Nanobody design against the HERC2 DOC domain

An aspartate sits in a loop beside strands bearing isoleucine, leucine and threonine on the target, the DOC domain of the mouse E3 ubiquitin-protein ligase HERC2. All structures here are computer models, and all effects on binding are predicted from them rather than measured.

Target sequence: FCGRSGKQLKRCHSSQPGMLLDSWSRMVKSLNVSSSVNQASRLIDGSEPCWQSSGSQGKHWIRLEIFPDVLVHRLKMIVDPADSSYMPSLVVVSGGNSLNNLIELKTININQTDTTVPLLSDCAEYHRYIEIAIKQCRSSGIDCKIHGLILLGRIRAEEEDLAAVPFLASDNEEEEDD

Starting nanobody: EVQLVESGGGVVQPGGSLRLSCAASGFTISSFFMYWYRQAAGIERELIASISSSGSIFYVDSVKGRFTISRDNSENTMYLQMNSLRAEDTGLYYCTAFRFGPGAGNILEPLTYWGQGTLVTVSS

Structure prediction before any mutation:
Amino acid sequence: FCGRSGKQLKRCHSSQPGMLLDSWSRMVKSLNVSSSVNQASRLIDGSEPCWQSSGSQGKHWIRLEIFPDVLVHRLKMIVDPADSSYMPSLVVVSGGNSLNNLIELKTININQTDTTVPLLSDCAEYHRYIEIAIKQCRSSGIDCKIHGLILLGRIRAEEEDLAAVPFLASDNEEEEDD
Amino acid sequence: EVQLVESGGGVVQPGGSLRLSCAASGFTISSFFMYWYRQAAGIERELIASISSSGSIFYVDSVKGRFTISRDNSENTMYLQMNSLRAEDTGLYYCTAFRFGPGAGNILEPLTYWGQGTLVTVSS
């Protein structure tokens, strides 16, 4: 659709204040990866086989440039236990308004049987950039495989109290594995 | 109507074998990740085996070497062959189908289907 790896995504629709977004082209201006740029679109369209990094151990990353008027509420990463040494085991999520000044938001350990990994679940701060850094893979694997990203966001509310409105309860009750 | 229906559960003695089936209707399994989960009484469901759409297979250590997962896309069915069954294998066995749905163009929503479960009891 509108997603392009390592390239600026075309914004497909005009945005309205407070609108809940579930489309990459409405939320993400660009998607960049540390390697295997020709595979990066697999992260957003779910196409097979996956994005597989190429490079140095612990040096793999995915970076999202978010439109300034978008609040990212939820970010999930899809992994596959069958990937064995390519399965990520330690991930750091960072965010900020400049690639030179990213702040660590969360460090996540991934269990051997995980399939869907919550990376951000109730983010209330705007980030121009979000980076997912794959620090370790199972069994000291060098490269990683990522099978997709799931992103949910919202257009900035016009100074309304929308941040106090409960996010849809489904975030904590969503059964990705059920 | 989308359904996953497990069958093949039953009562078996330790050391015995059972073959579970997970038949899908209302969708085709070929593009789905397929999973077997086990739920023992008082315990959360645990993943025990998976097979990807491309055929990559995973087993947890407790079943590796004893269980074999397979899929037959022409029959729209996944299987779990369970050999050398032990008392700790007792539980409800669920199959699950997962893929990214074709969301609003680019948004990936999990498209997850669950079966109702089939009971396996291993006792003398």

Residues are numbered sequentially along each chain, not by an antibody scheme. Each variant is made from and compared with the incumbent, the best design so far. The first incumbent is the starting nanobody, which cannot be placed reliably on the target.

1. Is S53D, in the binder's CDR2, predicted to be beneficial, detrimental or neutral? Detrimental. A small hydroxyl gives way to a negative charge, but neither design docks convincingly, so contacts cannot explain the loss.

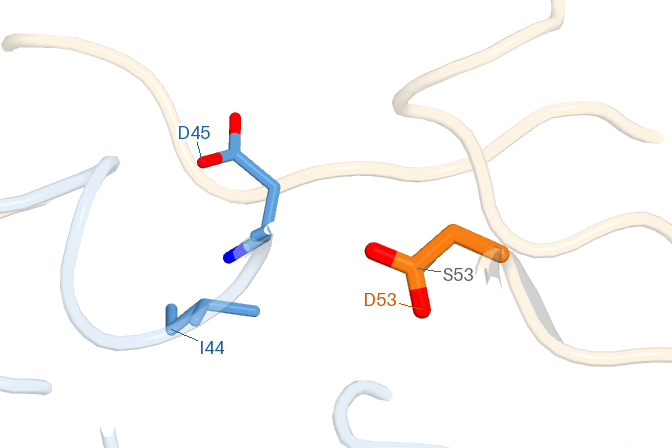
S53D is shown near target I44 and D45, with the old side chain gray, the new one orange and target residues blue. Dashes in these pictures mark polar contacts in a single prediction; the discussion ignores those that don't recur across predictions.

2. In which direction does N106G, in CDR3, shift affinity? Downward; predicted affinity drops. Glycine removes the amide side chain and may loosen the loop, though the binding geometry remains uncertain.

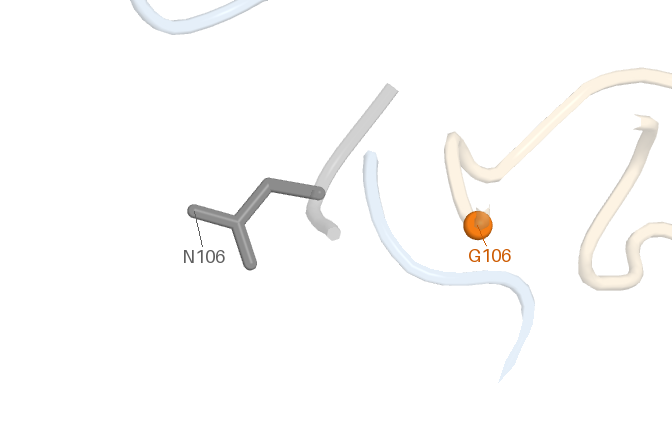
N106G is shown with no target residue close enough to draw.

3. Could T112R, in CDR3, weaken the interaction? Yes, it is expected to. A long, positive side chain replaces a short, branched one, again without a trustworthy pose to interpret.

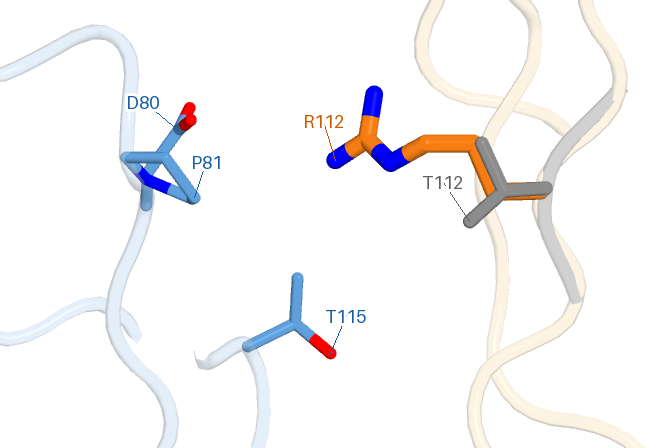
T112R is shown with target D80, P81 and T115.

4. Which label fits N106Y: beneficial, detrimental or neutral? Detrimental, by prediction. Like glycine at this position, a large aromatic ring leaves the nanobody's placement unresolved.

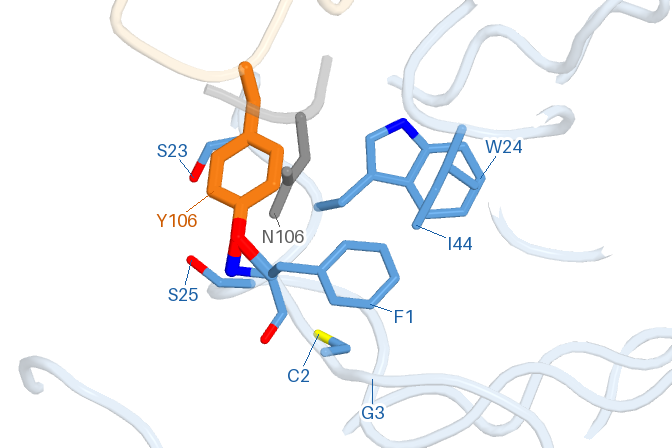
N106Y is shown with target residues including F1, W24 and I44.

5. Which way does T112M move affinity? Downward, in the model. Flexible, nonpolar methionine yields no dependable pose either, so the cause is unclear. The starting design is still the incumbent.

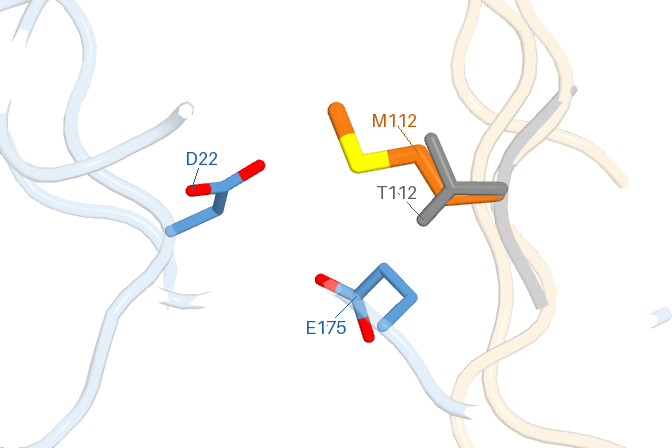
T112M is shown with target D22 and E175.

6. Could S52N, in CDR2, weaken the interaction? Unlikely; it is predicted to strengthen it greatly. The nanobody now adopts a credible pose, with its N52 hydrogen-bonded to target D80, the loop aspartate. Asparagine reaches farther than serine, which may let its amide donate to the carboxylate and help settle the orientation. S52N is carried forward.

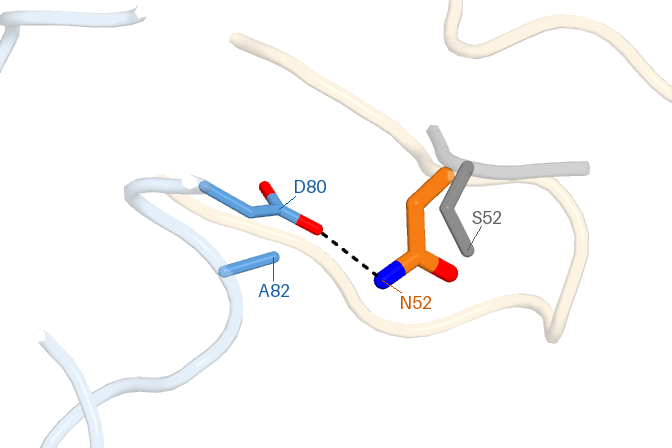
S52N is shown with target D80 and A82.

7. Is I107P, in CDR3, beneficial, detrimental or neutral? Beneficial, as computed. The isoleucine only grazes target I150, proline makes no lasting contact, and a salt bridge from binder E109 to target K76 disappears. These contacts do not explain the gain; proline may restrain the loop in a useful shape. This variant becomes the incumbent.

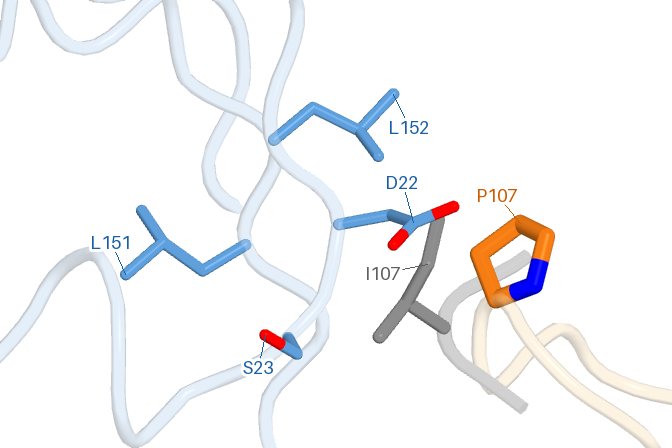
I107P is shown with target D22, S23, L151 and L152.

8. In which direction does P110W, in CDR3, shift affinity? Sharply downward, by prediction. Proline rests against target I150, whereas tryptophan also reaches target K76 and T116. Binder F98, F100 and P102 gain contacts with target T116, L149 and D45, respectively. The added contact does not pay off, perhaps because the loop needs proline's constraint or accommodates the bulky indole poorly.

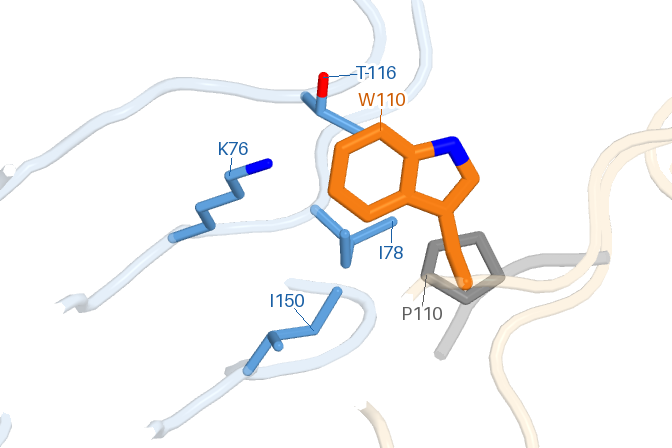
P110W is shown with target K76, I78, T116 and I150.

9. Could P107V weaken the interaction? Yes, modelled binding weakens. Valine meets target D45, where proline had no stable partner, and binder N106 gains a hydrogen bond to target D22. However, binder E109 also comes close to D22, and binder S53 loses its hydrogen bond to target E48. Repulsion between the carboxylates and the lost bond may outweigh the gains.

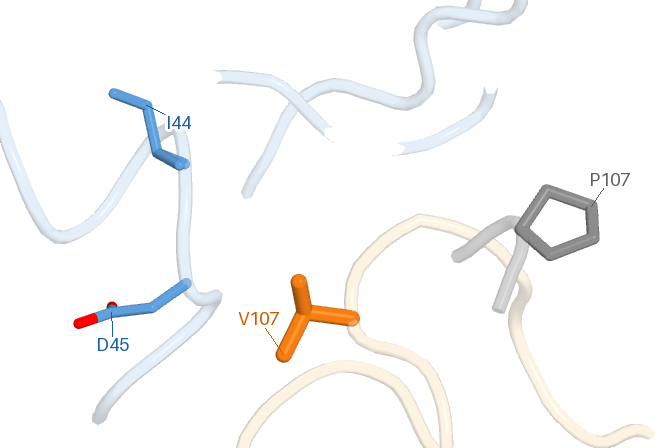
P107V is shown with target I44 and D45.

10. Are F33K in CDR1 and P107Y in CDR3 together beneficial, detrimental or neutral? Beneficial, in the model. Binder F33 lies against target D80 and H147, while K33 forms a salt bridge with D80, plausibly a better match for an acid. Binder Y107 gains a contact with target L152. The pose shifts: binder Y35 leaves target T115 to hydrogen-bond with D80, and binder N52 loses its own bond to D80. In the framework, Y37 replaces L47 against target T113, and R45 gains a backbone hydrogen bond with target Q112. Neither substitution can be credited alone, and both are carried forward.

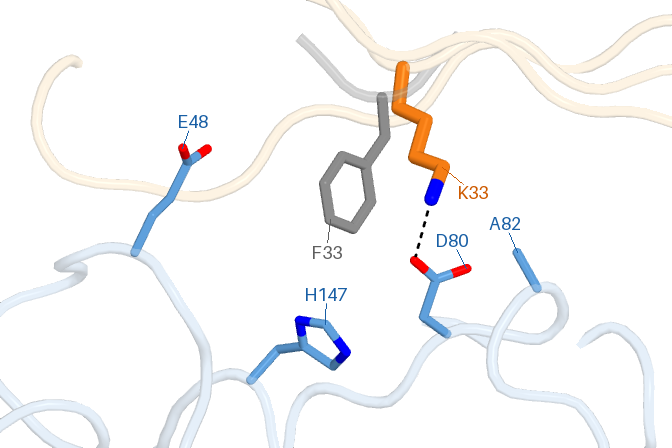
F33K is shown with target E48, D80, A82 and H147.

11. Which way does N106D move affinity? Neither; predicted affinity is about unchanged. Asparagine only brushes target D22, and aspartate has no persistent partner, suggesting a peripheral position in this pose. Binder A104 and Y107 gain contacts with target F1, and Y107 hydrogen-bonds to the backbone of target I44, without evident benefit. The incumbent stays.

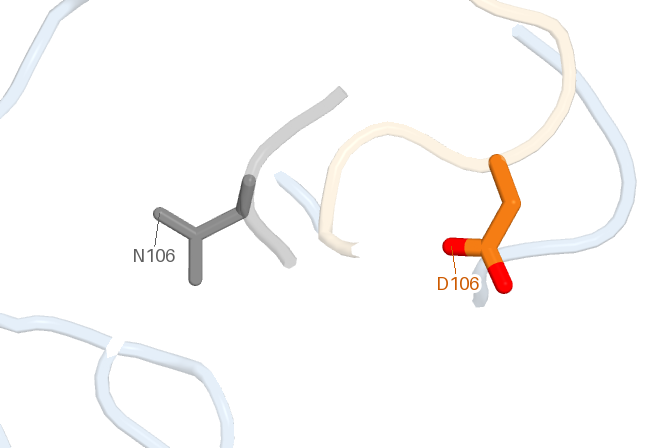
N106D is shown with no target residue near enough to draw.

12. Could P102M and P110F, both in CDR3, weaken the interaction? Yes, the pair is predicted to. Binder residue 102 moves from target G46 to F1, while F110 keeps proline's contacts with target T116 and I150 and adds K76. Despite gains elsewhere, binder E109 loses its salt bridge to K76, which the incumbent has regained, and binder R45 loses its bond to target Q112. The result echoes P110W, but either substitution could be responsible.

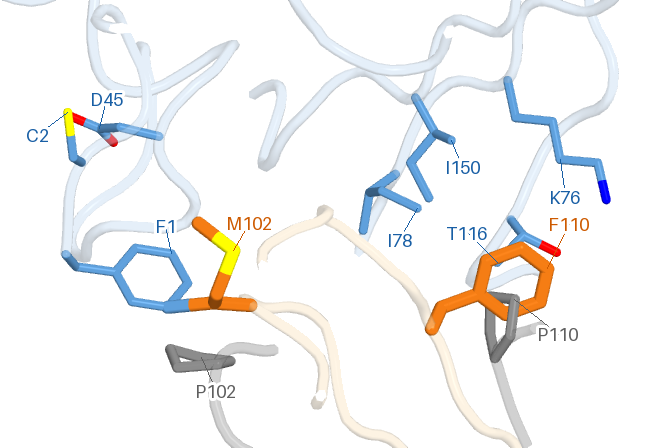
P102M and P110F are shown with target residues including F1, K76, T116 and I150.

13. Which label fits F98Q with N106H, both in CDR3: beneficial, detrimental or neutral? Strongly detrimental, by prediction. Binder F98 lies against target I78 and T115; glutamine keeps T115 and hydrogen-bonds to it, but gives up I78. Histidine, like asparagine, only skims target D22. Some contacts form elsewhere, yet binder Y37, R45 and F100 lose theirs with target T113, Q112 and G148, respectively. Losing the ring over nonpolar I78 is a plausible cause, though it is not tested alone.

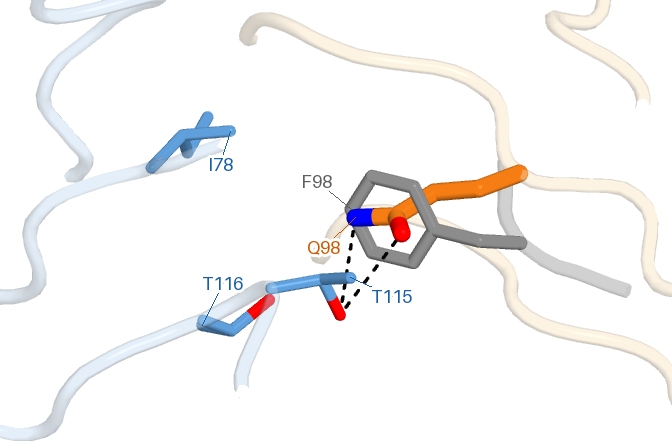
F98Q is shown with target I78, T115 and T116.

14. In which direction does Y107I shift affinity? Neither; computed affinity stays similar. Tyrosine's contact with target L152 gives way to a glancing one with I150, and binder P102 picks up target S47. The ring therefore seems dispensable here, although the incumbent keeps it.

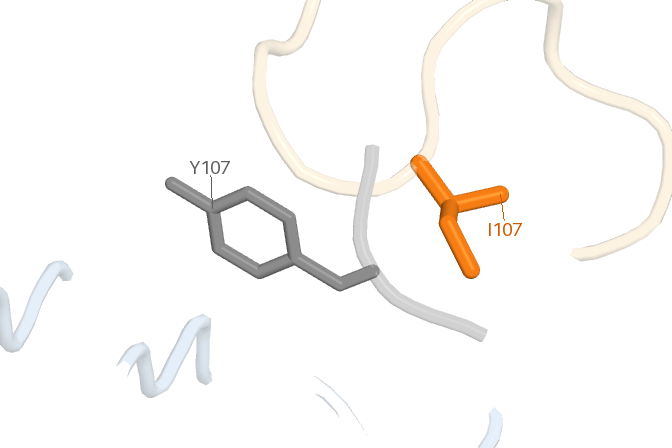
Y107I is shown with no target residue within drawing range.

15. Could F100Q and T112H, both in CDR3, weaken the interaction? Yes, they are expected to. Binder F100 spans target I78, G148 and I150, whereas glutamine retains only I78. Histidine sits against target T115 and hydrogen-bonds to it, where threonine scarcely reaches. The pose also shifts, adding some contacts but bringing binder E1 near the like-charged target D177. Reduced nonpolar coverage may outweigh the new bond, but the two effects cannot be separated.

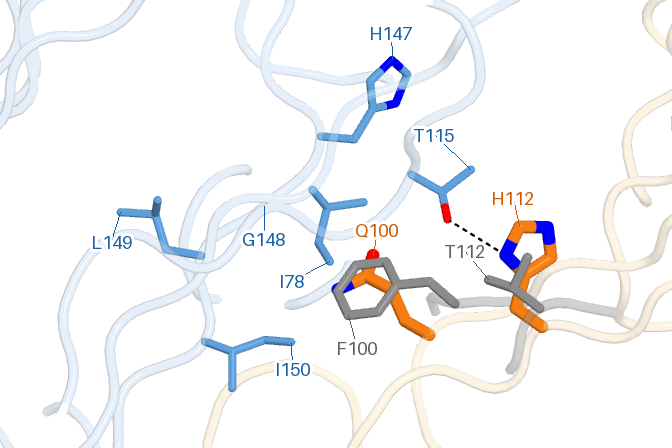
F100Q and T112H are shown with target residues including I78, T115, G148 and I150.

The best design overall is variant 10, which carries F33K, S52N and Y107 in place of the original isoleucine. Its interface is confidently modelled, and it is predicted to bind far better than the starting nanobody.

Final sequence: EVQLVESGGGVVQPGGSLRLSCAASGFTISSFKMYWYRQAAGIERELIASINSSGSIFYVDSVKGRFTISRDNSENTMYLQMNSLRAEDTGLYYCTAFRFGPGAGNYLEPLTYWGQGTLVTVSS

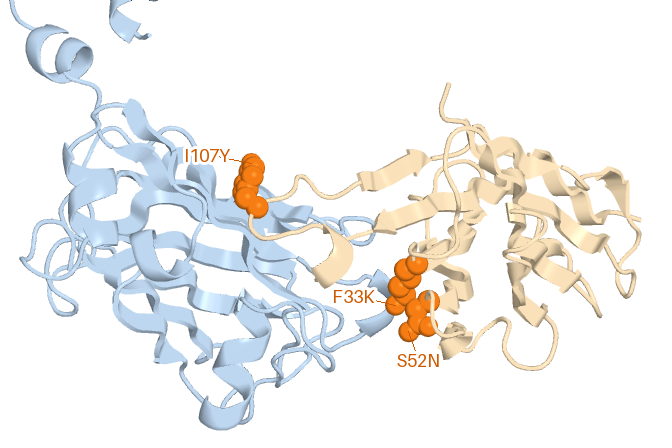
The final complex is shown with the target pale blue, the binder pale orange and side chains that differ from the start as orange spheres.

The predictions favor a binder that offers target D80 hydrogen-bond donors or a positive charge: N52 in the earlier pose, K33 and Y35 in the final one. Over the strand residues I78 and I150, they favor nonpolar cover from binder F98, F100 and the compact P110, with binder E109 pairing with target K76 alongside. Binder L47 and F58 meet the short target helix at P81 and A82, binder Y37 and W114 touch target T113, and binder R45 bonds with target Q112, though none of these five is varied. Binder positions 106 and 107 tolerate some change in the final design.

The predictions argue against bulky aromatics at binder position 110 and, less certainly, against glutamine at 98 or 100 and poses that bring acids together. Extra contacts alone do not ensure better predicted binding; what appears to suit this target is polar partners for its aspartate and well-fitted nonpolar side chains over its strands.